Student: The target is a bacterial FCP1 homology domain-containing protein: MKPTILALDLEGTLISNAVSQIPRPGLHRFLEDVRSQFEELVLFTTVPEALARRIAGLLAREGSVPAWFVELRYIHWSGRTKDLSYVSPHVGEAFLLDDHGPYVHDGQERLWVEIPLFGSPYSSDDDGLQIAAERLTDRIIELQSASDLGHMIADHG

The starting minibinder is: SNGEEEAAEEAQSRKDLAAVTEMFINAIYERGDDEPELIKLLEELLEAAENGDSADKLKELLKKIKKKIDPNDIEYRFALKAMKRVVEDIESR

Structure prediction before any mutation:
Amino acid sequence: MKPTILALDLEGTLISNAVSQIPRPGLHRFLEDVRSQFEELVLFTTVPEALARRIAGLLAREGSVPAWFVELRYIHWSGRTKDLSYVSPHVGEAFLLDDHGPYVHDGQERLWVEIPLFGSPYSSDDDGLQIAAERLTDRIIELQSASDLGHMIADHG
Amino acid sequence: SNGEEEAAEEAQSRKDLAAVTEMFINAIYERGDDEPELIKLLEELLEAAENGDSADKLKELLKKIKKKIDPNDIEYRFALKAMKRVVEDIESR
């Protein structure tokens, strides 16, 4: 079954970090594209909610993100890992887009879509969001194929 | 009503400025930079934001901070830009 929710990391994934707040090249287009692919986008970040929404508002005002980005559901979480059960009671409903592998919760590795870190010197030639878009497409296809096989196998029982 | 909503929005903008400024100070310490004058100016900006000082005062402090930032330091240059955007919101409220 295809995930319907995309959980978005902020720092190192969509922007440089909460201090410098540099938008990753192609951010606006990427957000519009994934909004069309998923029923819901959510923010899953270590940046506190008030600051995350302020950053989103500043980015929206300068045209770096769509205005609706400010209104995304913010995931309140705790612990060492970004457990997707915070996003949905049906864990398989969400992908996590994150550059930082240590945040991936044990048993949820197939729901993680790795994006290359957006790091210093924050090149205007960075293509990490293009890579992420391709990986999201590939993972949707992969999960669809695995689900089809699972249904065929289960039908014998 | 509207006046209460505007006051709440300004208070939130000042909290956001304080948060960004405090994160900037922390970033200087985490990088191990020896920037006592920059840190002092950032602490002055933090206090000014919390005390409700005028947007003009905040802008004066940002100008002093800009003079202490290496223009080739992309992290600090963009951190200043982020603080400036929040001060512009405070000014426009």

Tutor: Every structure and binding outcome here is computed, not measured.

Student: True or false: a binder with isoleucine in place of Asp16 and glycine in place of Phe78 would outperform the starting design, our baseline.

Tutor: False, it is predicted to underperform. In the baseline, Asp16 on helix 1 forms a salt bridge with target Arg54, while Phe78 on helix 4 rests against the target's loop residues Ser20 and Ile22. The variant has no reliable modelled placement. Losing the charge, the ring or both could explain that.

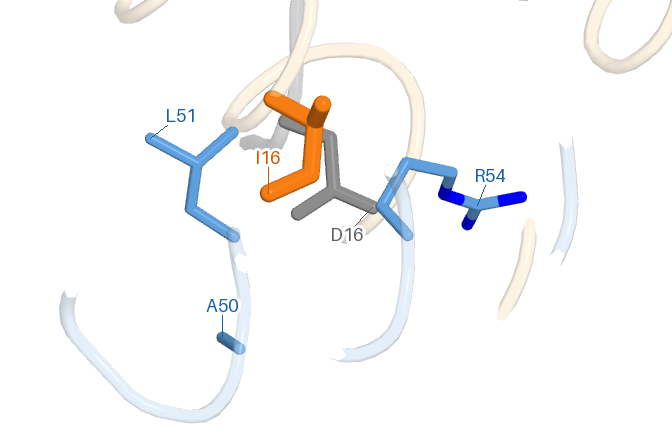
Isoleucine (orange) in place of binder Asp16 (gray), with target Ala50, Leu51 and Arg54 in blue. These views use one predicted model apiece and draw its polar contacts as dashes; a bond that most other predictions lack is treated as absent in the text.

Student: How do tyrosine in place of Met23 and leucine in place of Ile74 change affinity?

Tutor: They are predicted to lower it sharply. Met23, on helix 1, nestles against target Ala18, Val19 and Leu51, while Ile74, on helix 4, only grazes target Ile22 and Pro121. A rigid ring may fit that greasy patch less well than flexible methionine, but the variant's bound arrangement is uncertain.

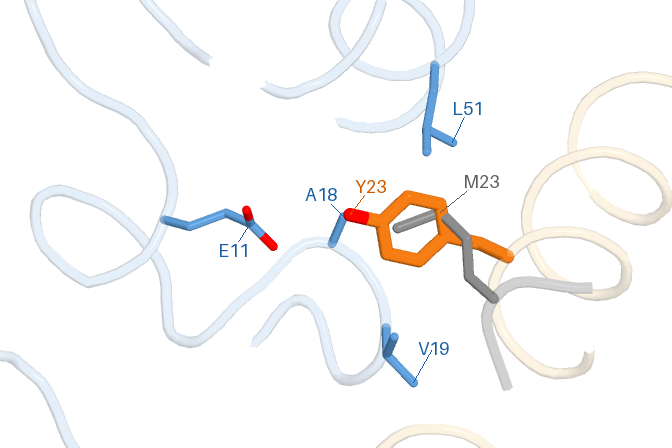
Tyrosine in place of binder Met23, with target Ala18, Val19 and Leu51.

Student: Does leucine in place of Ile74 enhance affinity when paired with glutamate in place of Asp89?

Tutor: No, predicted affinity is diminished. Asp89, on helix 4, forms salt bridges with target Arg54 and Arg61. Glutamate keeps the charge but holds it farther out. Without a trustworthy model of this complex, the contacts cannot explain the loss.

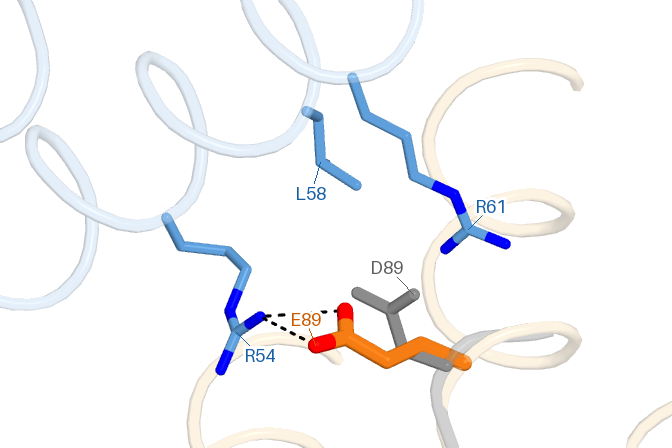
Glutamate in place of binder Asp89, with target Arg54, Leu58 and Arg61.

Student: Would ordering alanine in place of Phe24 and valine in place of Phe78 give me a better binder?

Tutor: No, a much worse one is expected. Phe24, on helix 1, merely brushes target Val19, though it might support the binder's own fold. Valine probably cannot cover target Ser20 and Ile22 as Phe78 does, but no dependable bound structure emerges to check this.

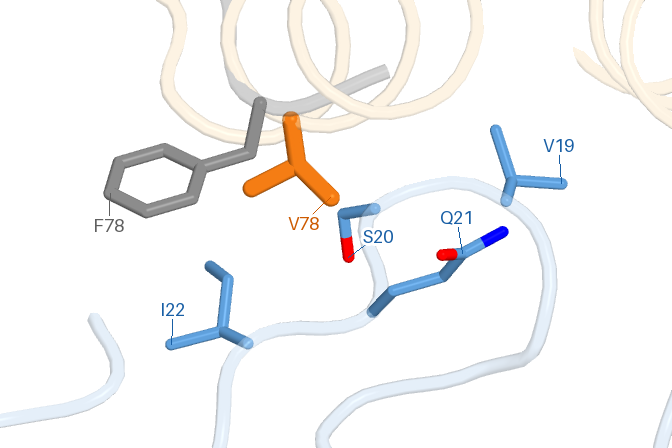
Valine in place of binder Phe78, overlaid on the baseline's pose, with target Ser20, Gln21 and Ile22.

Student: True or false: aspartate in place of Ser13 and tyrosine in place of Arg85 would beat the baseline.

Tutor: True, by a wide predicted margin. On helix 1, Ser13's hydrogen bond to target Arg54 becomes a salt bridge. On helix 4, Tyr85 keeps the old contact with target Leu58 and also lies against target Arg61. Adding an acid and removing a positive charge plausibly suit this arginine-bearing helix, though neither edit is isolated. Binder Lys81 also gains packing against target Glu62, while binder Glu75 loses its hydrogen bond to target Asn17 and binder Arg93 nears the like-charged target Arg54. This variant becomes the baseline.

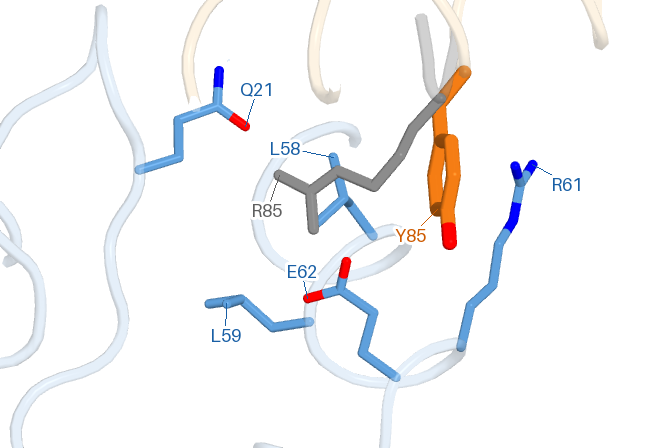
Tyrosine in place of binder Arg85, with target Leu58, Arg61 and Glu62.

Student: What do methionine in place of Ile74 and glutamine in place of Lys81 do to affinity?

Tutor: They are expected to reduce it greatly. In this baseline, Ile74 sits against target Ile22, and Lys81, also on helix 4, forms a salt bridge with target Glu62. Neither replacement keeps a consistent hold on the target. Binder Val20 gains contact with target Leu51, apparently too little to compensate.

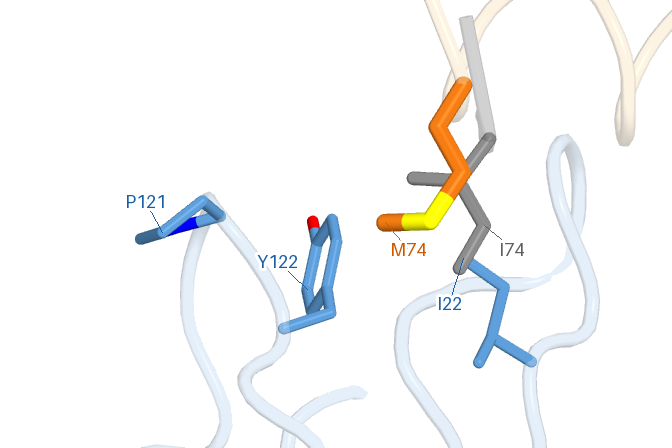
Methionine in place of binder Ile74, with target Ile22, Pro121 and Tyr122.

Student: Is affinity enhanced with tyrosine in place of both Ile74 and Glu75?

Tutor: No, computed affinity is greatly diminished. Tyr74 only skims target Ile22. Tyr75 lies against target Asn17, Ser20 and Tyr122 but lacks glutamate's hydrogen bond to that tyrosine, and binder Lys81 loses its packing against target Glu62. The added bulk seems a poor substitute for specific contacts.

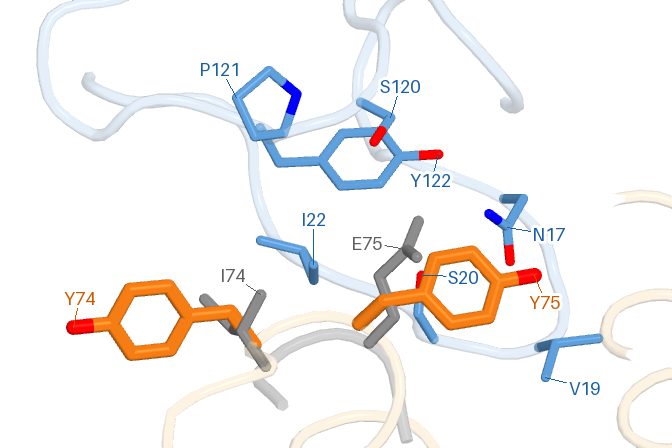
Tyrosines in place of binder Ile74 and Glu75, with target Asn17, Ser20, Ile22 and Tyr122.

Student: Would I get a better binder with isoleucine in place of Ala27 and proline in place of Val86?

Tutor: No, the prediction is a far worse one. Ile27, on helix 1, meets target Val19 as alanine does, but Pro86 gives up most of valine's contact with target Arg54. Proline lacks the backbone hydrogen-bond donor a helix needs, so it may distort helix 4, where other contacts also shift.

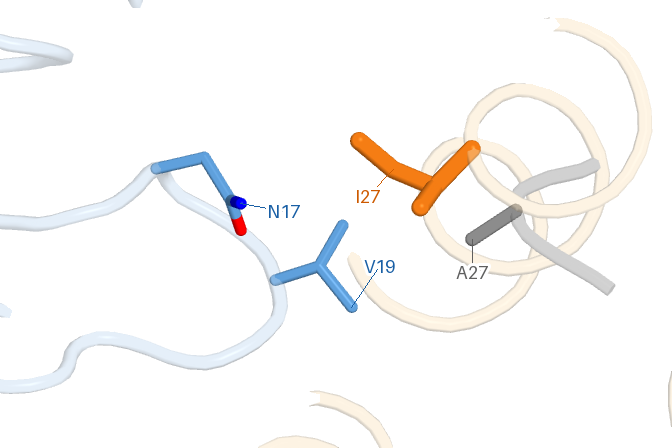
Isoleucine in place of binder Ala27, with target Asn17 and Val19.

Student: True or false: glutamate in place of Gln12 and tyrosine in place of Phe78 would outperform the baseline.

Tutor: False, they are predicted to roughly tie. Tyr78 covers target Ser20 and Ile22 as phenylalanine does, suggesting either ring serves. Glu12, on helix 1, loses glutamine's contact with target Ala50, while binder Glu88 gains a salt bridge to target Arg61. These changes may cancel, and the baseline stays.

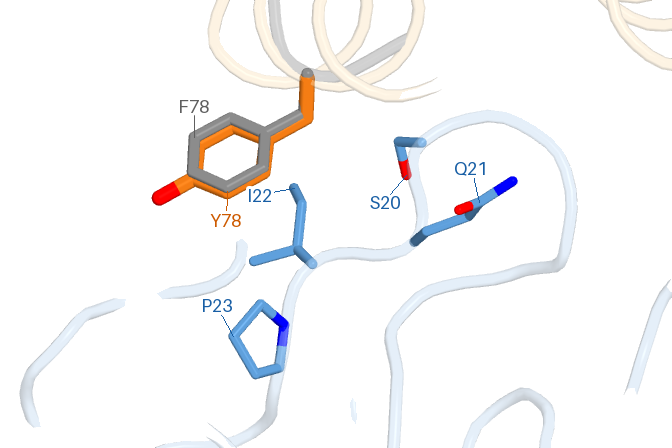
Tyrosine in place of binder Phe78, with target Ser20, Gln21, Ile22 and Pro23.

Student: How does affinity respond to isoleucine in place of Gln12 and glutamine in place of Glu75?

Tutor: It is predicted to fall steeply. Gln12 normally touches target Ala50, and Glu75 hydrogen-bonds to target Tyr122. Glutamine has glutamate's shape without its charge and may accept that bond less well, but the variant cannot be placed with confidence, so the cause remains open.

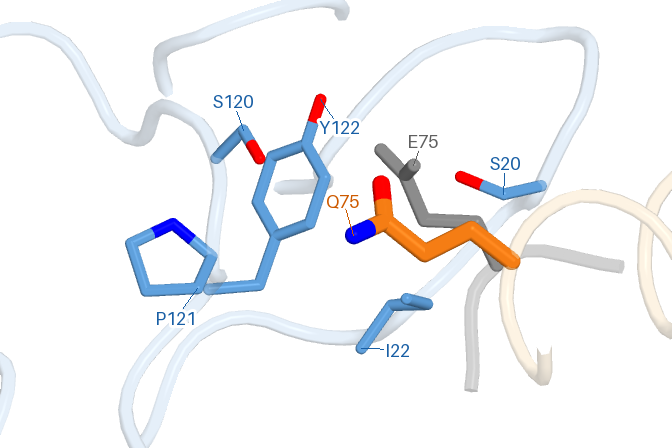
Glutamine in place of binder Glu75, with target Ser20, Ser120 and Tyr122.

Student: Does the variant with serine in place of both Ala79 and Asp89 show enhanced affinity?

Tutor: Yes, modelled affinity is enhanced. Ser79, on helix 4, keeps alanine's packing against target Val19 and adds a hydrogen bond to that residue's backbone. Ser89 trades the salt bridges with target Arg54 and Arg61 for a hydrogen bond to Arg54. Binder Glu75, Ala82 and Tyr85 also gain contacts with target Ser120, Gln21 and Arg54, respectively. A closer fit along helix 4 may outweigh the lost charge, though neither serine can be credited alone. Both carry forward into the new baseline.

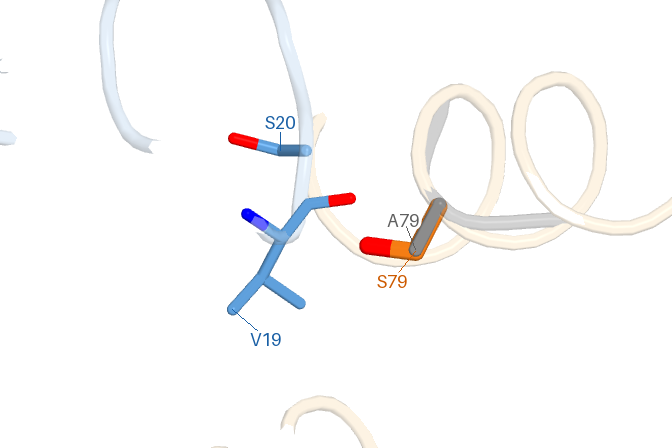
Serine in place of binder Ala79, with target Val19 and Ser20.

Student: Would ordering isoleucine in place of Phe24 and alanine in place of Phe78 improve on that binder?

Tutor: No, it is expected to bind far worse. Phe24 hardly reaches target Val19, whereas alanine at position 78 removes the ring covering target Ser20 and Ile22. That loss is a plausible cause, although the variant yields no convincing complex.

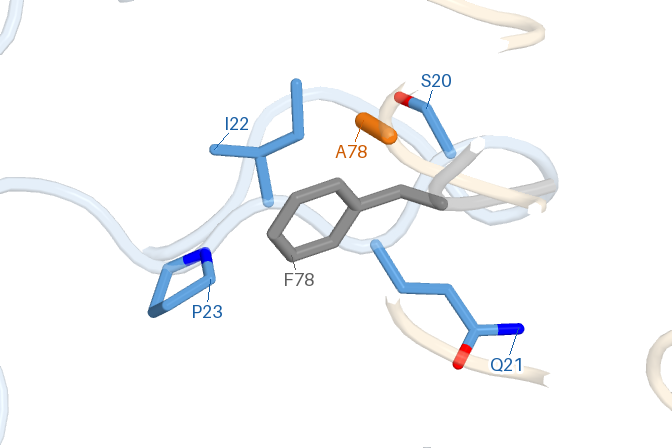
Alanine in place of binder Phe78, with target Ser20, Gln21 and Ile22.

Student: True or false: glutamate in place of Asp13 and leucine in place of Phe78 would bind better than the baseline.

Tutor: False, predicted binding is much weaker. Glutamate lengthens the acid that pairs with target Arg54, and leucine offers target Ser20 and Ile22 a hydrophobic side chain without a flat face. Shape may matter at either site, but the variant's placement is too uncertain to tell.

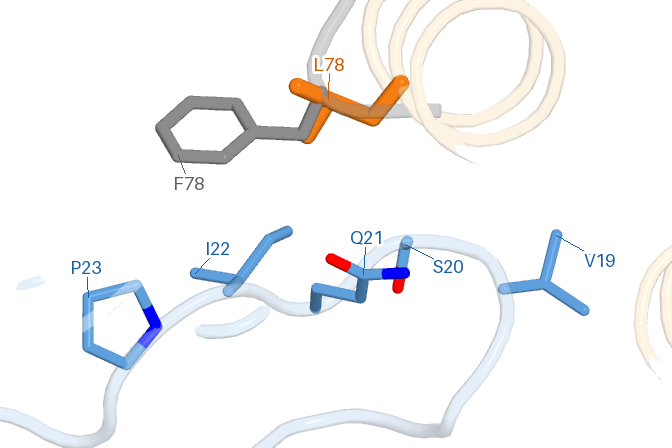
Leucine in place of binder Phe78, with target Val19, Ser20 and Ile22.

Student: How do valine in place of Gln12 and leucine in place of Glu75 affect affinity?

Tutor: They lower computed affinity greatly. Gln12 contacts target Ala50, while Glu75 now hydrogen-bonds to target Ser120 and leans on target Tyr122. Leucine's side chain cannot make that bond, which may contribute, though no reliable bound model shows the new contacts.

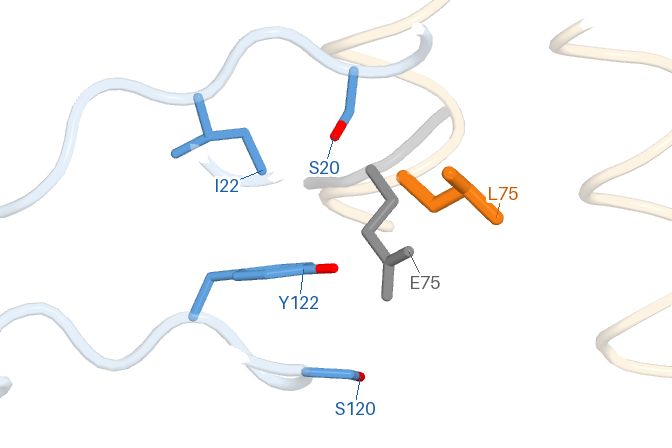
Leucine in place of binder Glu75, overlaid on the baseline's pose, with target Ser120 and Tyr122.

Student: Do tyrosine in place of Asp16 and phenylalanine in place of Tyr85 enhance affinity?

Tutor: No, it is predicted to be much diminished. Tyr16 lies against target Ala50 and Arg54 but forfeits aspartate's salt bridge. Phe85 retains tyrosine's contacts with target Arg54, Gly57, Leu58 and Arg61, making the missing acid the likelier cause. Binder Gln12 also loses its packing, and binder Glu75 and Ser89 their hydrogen bonds, although binder Met23 gains contact with target Leu51.

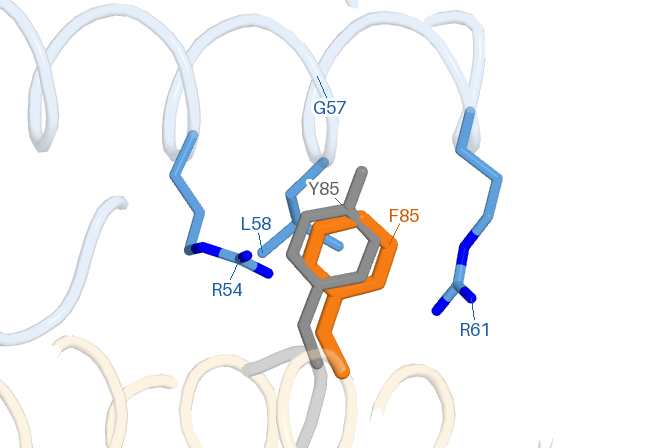
Phenylalanine in place of binder Tyr85, with target Arg54, Gly57, Leu58 and Arg61.

Student: Which design ranks best overall?

Tutor: The one carrying Asp13, Ser79, Tyr85 and Ser89, which is predicted to bind far better than the start: SNGEEEAAEEAQDRKDLAAVTEMFINAIYERGDDEPELIKLLEELLEAAENGDSADKLKELLKKIKKKIDPNDIEYRFSLKAMKYVVESIESR

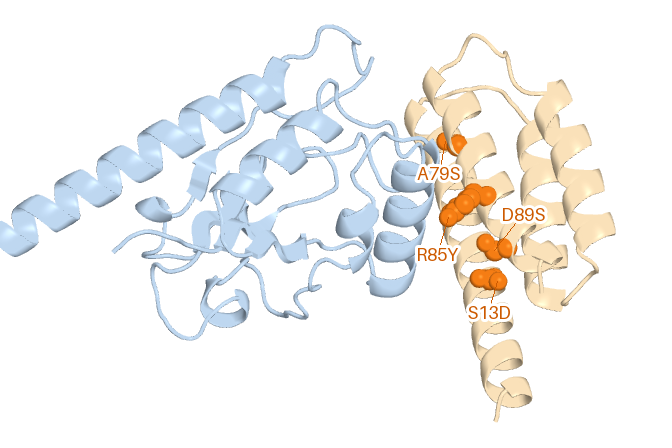
The final complex, with the target pale blue, the binder pale orange and side chains that differ from the start as orange spheres.

Student: What does this target want from a binder?

Tutor: The edits come in pairs, so each position's preference is an inference. Facing the target's helix, the predictions favor aspartates at binder positions 13 and 16 for target Arg54, tyrosine at 85 across target Leu58 and Arg61, and lysine at 81 for target Glu62. Binder Glu88 pairs with target Arg61, and serine can serve at binder position 89, at least alongside Ser79.

Facing the target's loops, they favor binder Met23 and Ile74 for hydrophobic packing, an aromatic ring at 78, serine at 79 to reach the backbone of target Val19, and glutamate at 75 beside target Ser120 and Tyr122. They disfavor variants that strip the ring from binder position 78, remove the charge at 16, 75 or 81, or put proline into helix 4.